Designing a minibinder against a DUF309 protein

The target is a DUF309 domain-containing protein from Acaryochloridaceae. Its site spans helices and loops, with hydrophobic, polar and charged side chains.

Target sequence, possibly one domain of the protein: MDELPPAFWQGVEEFNQGQYYACHDTLEALWMEATDPPKSLYQGFLQVAVACYHLGNKNWQGAVILLGEGIGRLQSYEPEFAGLDIETFVDVSANLLECLQKHGPEQVAIFSQLVLPAHQQSESASQDVSLMNRLTLLPKITTVE

Starting binder, 75 residues: SEAEKIRKELYKKAEEMYEYFKKKQDNGEEVTVSDVRNYLAEIAKGYNIPKNLLNDLMKLMLDIIIEIYKKLQRQ

The two are predicted to dock like this:
Amino acid sequence: MDELPPAFWQGVEEFNQGQYYACHDTLEALWMEATDPPKSLYQGFLQVAVACYHLGNKNWQGAVILLGEGIGRLQSYEPEFAGLDIETFVDVSANLLECLQKHGPEQVAIFSQLVLPAHQQSESASQDVSLMNRLTLLPKITTVE
Amino acid sequence: SEAEKIRKELYKKAEEMYEYFKKKQDNGEEVTVSDVRNYLAEIAKGYNIPKNLLNDLMKLMLDIIIEIYKKLQRQ
Repeated sequence: MDELPPAFWQGVEEFNQGQYYACHDTLEALWMEATDPPKSLYQGFLQVAVACYHLGNKNWQGAVILLGEGIGRLQSYEPEFAGLDIETFVDVSANLLECLQKHGPEQVAIFSQLVLPAHQQSESASQDVSLMNRLTLLPKITTVE
Repeated sequence: SEAEKIRKELYKKAEEMYEYFKKKQDNGEEVTVSDVRNYLAEIAKGYNIPKNLLNDLMKLMLDIIIEIYKKLQRQ
């Protein structure tokens, strides 16, 4: 069975709202009690969450290291696991990592601005917001159709 | 190819975007990363982006946003 527990979906919501520290706490609790197959999935997602948290705190090195580790763990779940679109999550995470490495630590302040506005909840108040306005350049945990 | 047409248009628009925000900055207006992102998203809204190109275009958009803001910060 590859159903995921309710607490995981709380972690998904926290991740997608940019509440990365809360997401870390939620997924870490699951990870500590889990066995594979989902144990490494939880760890991969929580590592990307912590990477984004570090990026928000302008910690370039922490962001780069944890993005790389999280991507590595999540790749074995591609393209899809338990209805989750792993391929897209990994691809977007890899784009972010590549961009961070290209521009270097000197530009971390710019990257931190991309992360922090992502947890603004006002965007859900309008159904008219285009999908492209919501394509932040950050990974989101989504399901396949 | 459709992907190459969209890429070329986004690069051309990136130069126009820089000039637009540079002028706002020169007039004393604050320009945020969110402002630059929203401008680029409006440009992209005018295209019917195939699903198989979405990731490539997001990667390009991210790079453009960083380069634009980097240029604005050098002033």

All structures and changes in binding here come from computation, not experiment. Each round mutates the running best, initially the starting binder. Residues belong to the binder unless marked as the target's.

1. Is Lys70→Ile expected to keep, gain or lose binding? It is likely to lose binding. On helix 3, isoleucine retains lysine's contact with target Gln107 and adds target Ile110, but hydrogen bonds from Val33 to target Gln113 and Asp63 to target His103 disappear. The added packing apparently does not compensate.

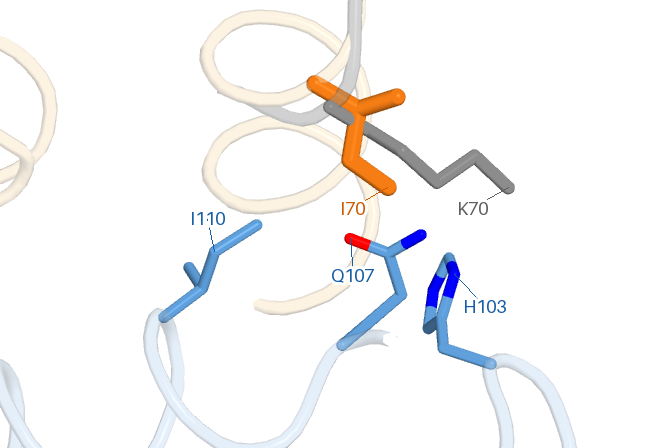
Lys70→Ile, with the old side chain gray, the new one orange, and target His103, Gln107 and Ile110 blue. Dashes in these pictures mark polar contacts in a single prediction; the text counts only contacts that most of the models share.

2. Is Ile66→Phe likely to strengthen binding? No, it probably weakens it greatly. Ile66, on helix 3, nestles against target His103, Ile110 and Phe111. With phenylalanine the binder cannot be placed reliably, suggesting that the ring is too large for this space.

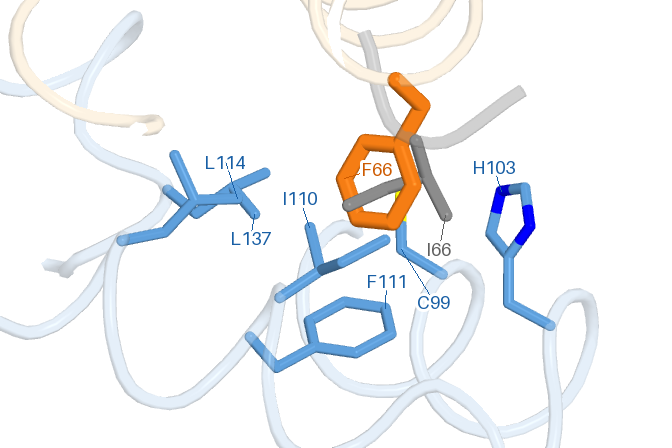
Ile66→Phe with target His103, Ile110 and Phe111.

3. What does Tyr69→Asn do to binding strength? Predicted strength falls sharply. This helix 3 tyrosine lies against target Ile110 and Gln113, while asparagine reaches only the former. Val33 and Asn55 also lose contacts. Reduced coverage seems to outweigh a new salt bridge from Lys51 to target Asp85.

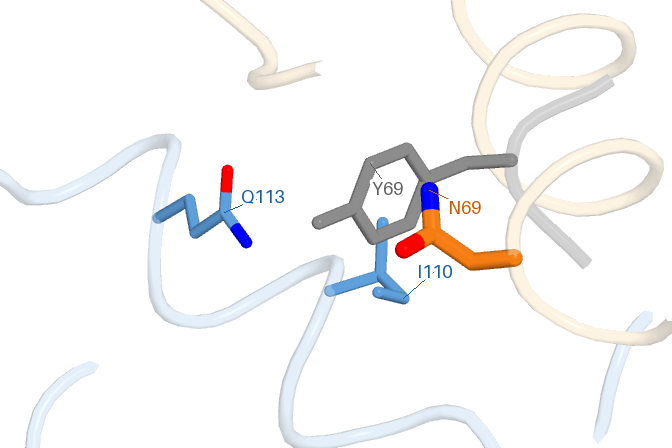
Tyr69→Asn with target Ile110 and Gln113.

4. Would Met61→Val bind less well than the running best? Yes, in the prediction. Both side chains only graze target Leu137, so contacts do not explain the loss. Valine's poorer fit to helical backbones may unsettle helix 3.

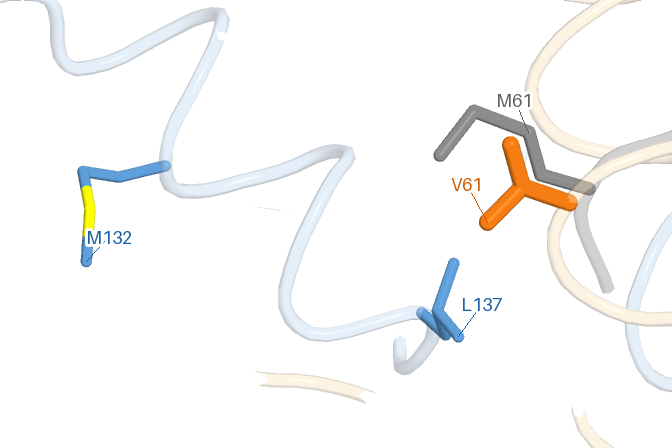
Met61→Val with target Met132 and Leu137.

5. Is Leu62→Arg worse at binding than the running best? Yes, it is predicted to be far worse. From helix 3, leucine meets target Leu96, Cys99 and Leu137. Arginine leaves no dependable binding arrangement, probably because burying a charge in this hydrophobic patch is costly.

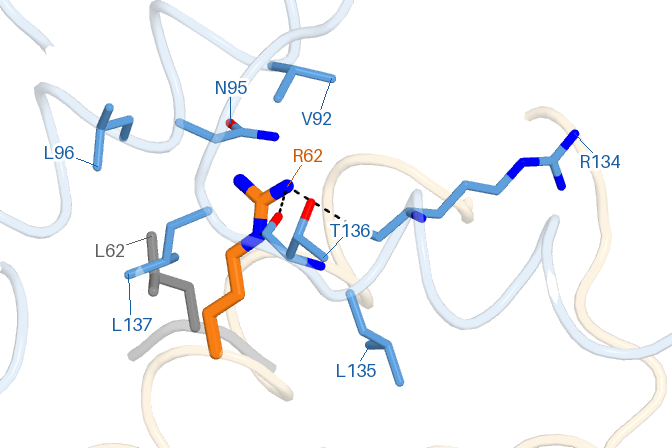
Leu62→Arg with target Val92, Leu96 and Leu137.

6. Should we expect Leu54→Ala to keep, gain or lose binding? It is likely to keep it. This helix 3 leucine only brushes target Leu135, so little seems sacrificed when alanine makes no lasting contact. The running best stays unchanged.

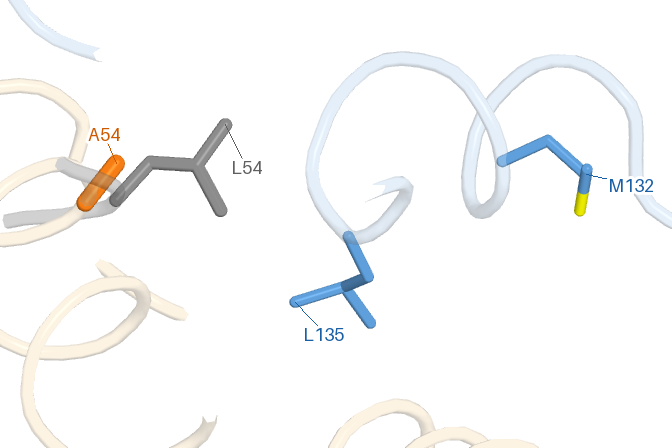
Leu54→Ala with target Met132 and Leu135.

7. Is Val33→Leu likely to strengthen binding? No, it is probably neutral. On helix 2, valine touches target Gln113 and Leu114, and its backbone hydrogen-bonds to the former. Leucine trades target Gln113 for target Ile110 and His119, apparently an even exchange, and is not carried forward.

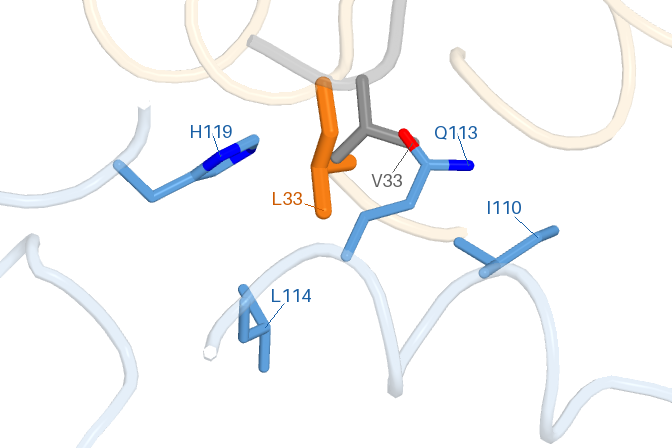
Val33→Leu with target Ile110, Gln113, Leu114 and His119.

8. How does Asn55→Glu affect binding strength? Computed strength decreases. Asn55, on helix 3, rests against target Asp91 and hydrogen-bonds to target Asn95 through both backbone and side chain. Glutamate keeps only the backbone bond and brings negative charge near target Asp91, which probably repels it.

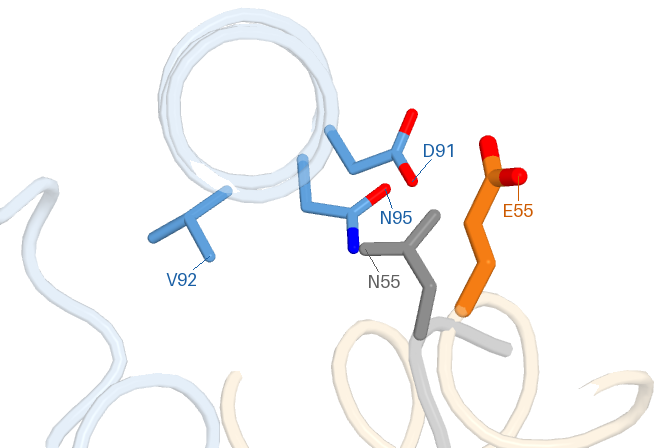
Asn55→Glu with target Asp91, Val92 and Asn95.

9. Would Lys59→Pro bind less well than the running best? Yes, it is expected to. Proline still touches target Asn95 but loses lysine's salt bridge to target Glu98. It may also distort helix 3, where Leu62 loses contact with target Leu96.

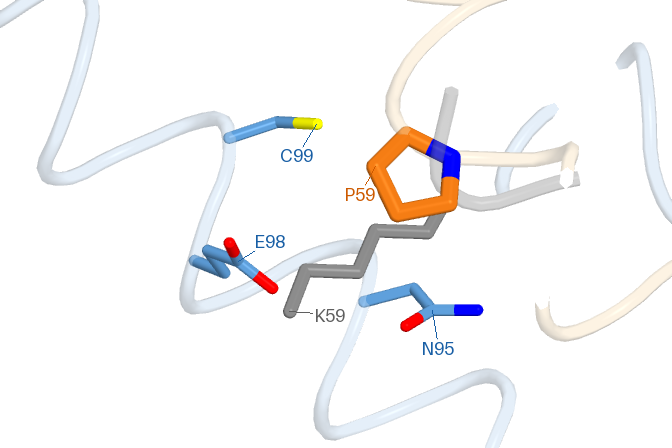
Lys59→Pro with target Asn95, Glu98 and Cys99.

10. Is Val33→Tyr worse at binding than the running best? Yes, as modelled. Tyrosine retains target Leu114 but gives up the packing and hydrogen bond with target Gln113. Unlike leucine, it finds no replacement partners, which may explain the difference.

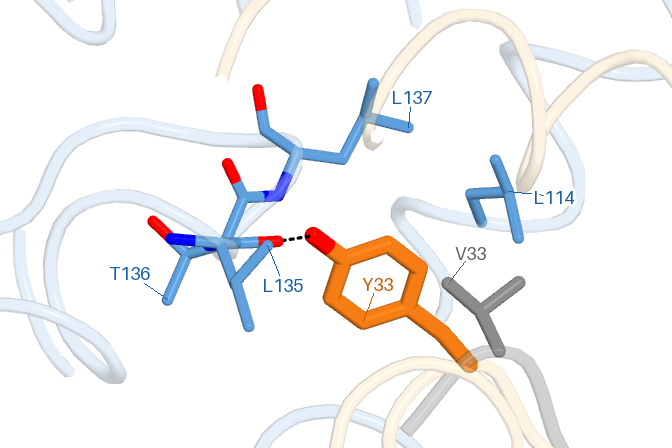
Val33→Tyr, with the old binder laid onto the new pose, beside target Leu114, Leu135 and Leu137.

11. Is Asp63→Tyr expected to keep, gain or lose binding? A large loss is likely. This helix 3 aspartate forms a salt bridge with target Lys102 and a hydrogen bond with target His103. Tyrosine instead leans on target Cys99 and the binder shifts, suggesting that those polar links help position it.

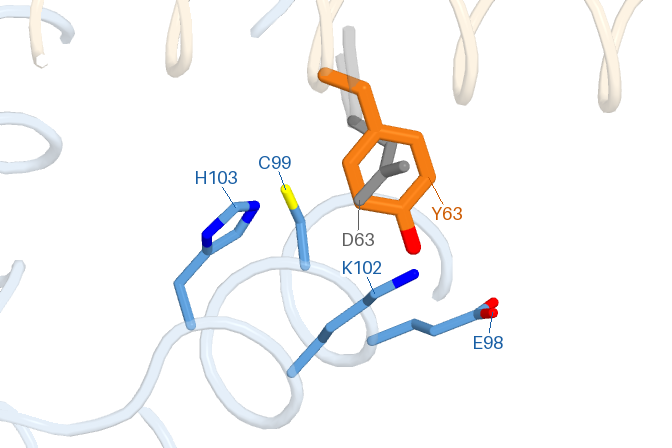
Asp63→Tyr with target Cys99, Lys102 and His103.

12. Is Lys45→Asn likely to strengthen binding? No, it probably makes little difference. On helix 2, lysine skims target Met132, while asparagine meets target Leu131. These contacts appear peripheral, and the mutation is not kept.

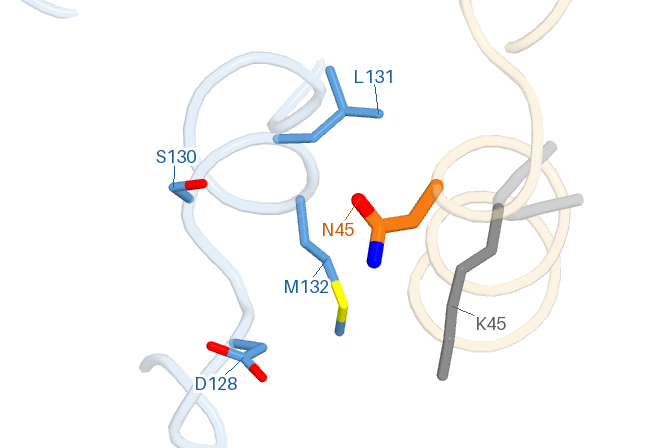
Lys45→Asn with target Asp128, Leu131 and Met132.

13. What is the impact of Asn55→Tyr on binding? Predicted strength drops steeply. Tyrosine lies against target Thr88 and Val92 and keeps the backbone bond to target Asn95, but the side-chain bond is gone. As with glutamate, the result suggests that a small, neutral hydrogen-bonding group fits here.

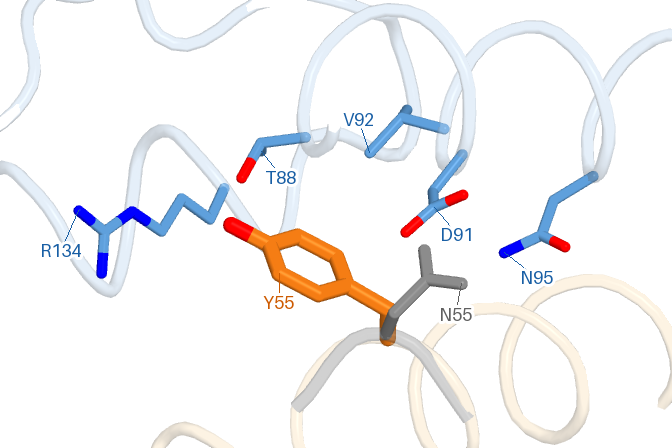
Asn55→Tyr with target Thr88, Asp91, Val92 and Asn95.

14. Would Ala41→Leu bind less well than the running best? No, it is predicted to bind far better. On helix 2, alanine hardly reaches target Met132, whereas leucine presses against target Met132 and Leu135, plausibly filling a hydrophobic gap. Ser34 and Arg37 also engage target His119, although Val33 and Leu62 each give up a contact. Leu41 joins the running best.

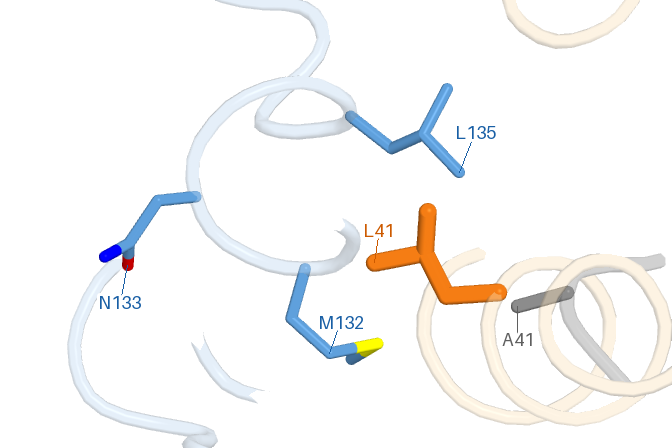
Ala41→Leu with target Met132, Asn133 and Leu135.

15. Is Lys59→Gly worse at binding than the new running best? Yes, it is computed to be worse. Glycine loses the packing and salt bridge with target Glu98 and scarcely meets target Asn95. Its flexibility may also loosen helix 3.

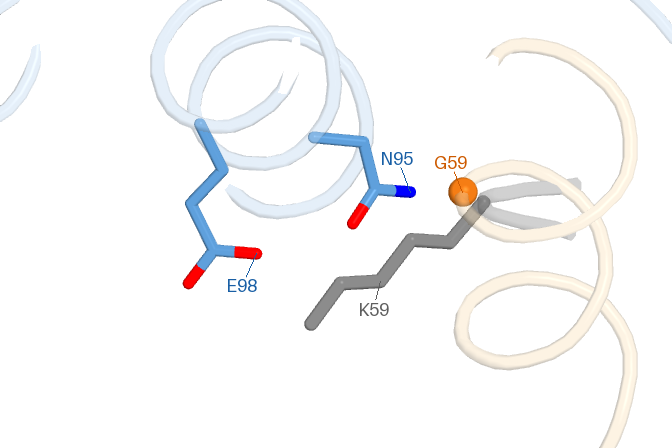
Lys59→Gly with target Asn95 and Glu98.

16. With Leu41 present, is Lys59→Pro expected to keep, gain or lose binding? It is likely to lose a great deal. The salt bridge to target Glu98 again disappears, and now Asn55 also lets go of target Asp91 and Asn95, consistent with proline disturbing the preceding helical turn.

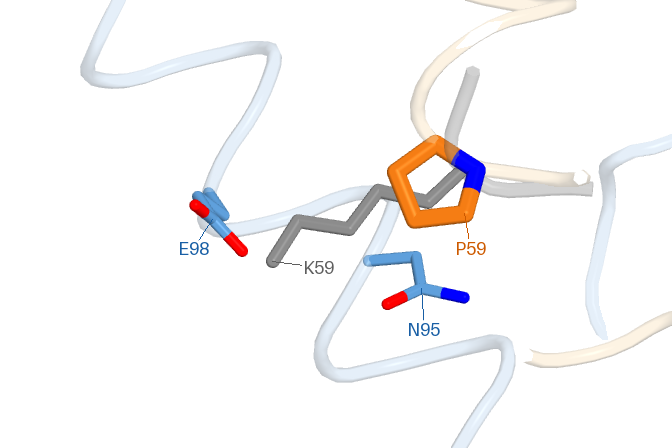
Lys59→Pro with target Asn95 and Glu98.

17. Is Ser34→Ile likely to strengthen binding? Yes, likely. On helix 2, serine touches target His119, and isoleucine adds target Leu114, a hydrophobic pairing that may explain the gain. Arg37 also gains a hydrogen bond to target Ser122, while Leu41 and Met58 extend their packing. Ile34 is carried forward.

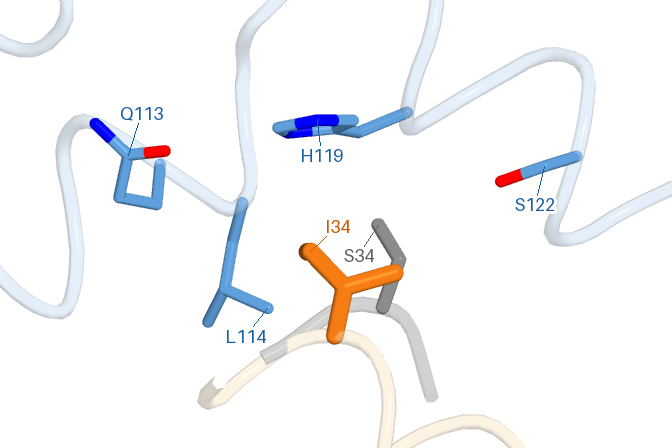
Ser34→Ile with target Leu114, His119 and Ser122.

18. What does Ile65→Gln do to binding strength? Predicted strength falls greatly. Isoleucine has only a glancing contact with target Leu137, yet glutamine leaves the binder's placement uncertain. That contact hardly explains the loss; perhaps isoleucine supports helix 3 within the binder's own fold.

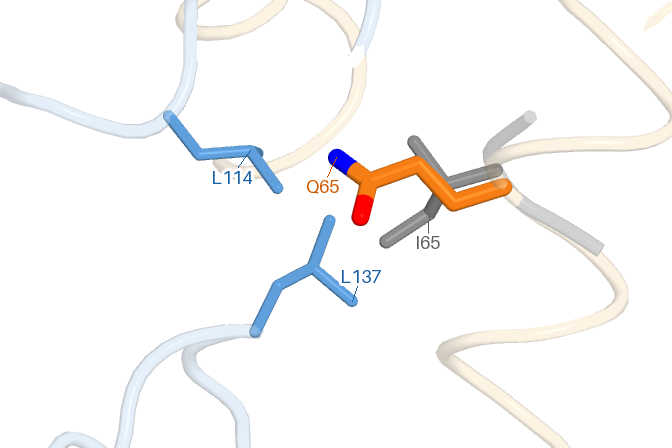
Ile65→Gln with target Leu114 and Leu137.

The best design overall carries Ser34→Ile + Ala41→Leu and is predicted to bind far better than the start, with a confidently modelled interface.

Final sequence: SEAEKIRKELYKKAEEMYEYFKKKQDNGEEVTVIDVRNYLLEIAKGYNIPKNLLNDLMKLMLDIIIEIYKKLQRQ

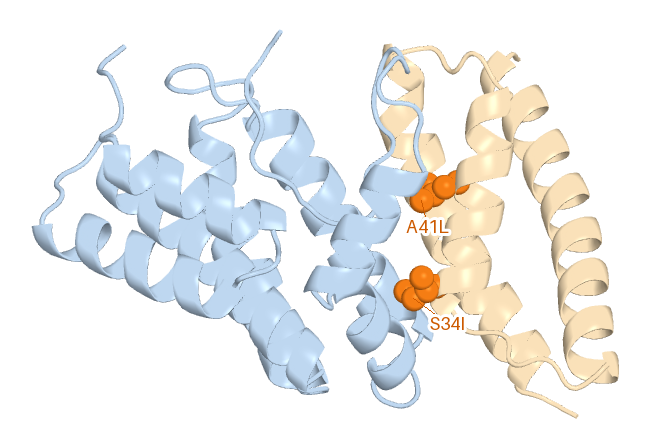
The final complex, with the target pale blue, the binder pale orange, and binder Ile34 and Leu41 as orange spheres.

The predictions favor a hydrophobic face on helix 3. Met58 covers target Leu135 to Leu137, Leu62 meets target Leu96 and Cys99, Ile66 fits against target His103, Ile110 and Phe111, and Tyr69 adds a broad ring beside target Ile110. Matched polar groups border this face: neutral Asn55 for target Asn95, positive Lys59 for target Glu98, and negative Asp63 for target Lys102 and His103.

On helix 2, they favor aliphatic side chains large enough to reach the target, with Ile34 against target Leu114 and His119, and Leu41 against target Leu135. Leucine at 33 and asparagine at 45 are tolerated, as is alanine at 54 on helix 3.

They argue against the aromatic replacements tried at 33, 55, 63 and 66, negative charge at 55, positive charge at 62, and proline or glycine at 59. They also favor keeping Lys70, along with Met61 and Ile65, whose light contacts are a poor guide to their predicted importance.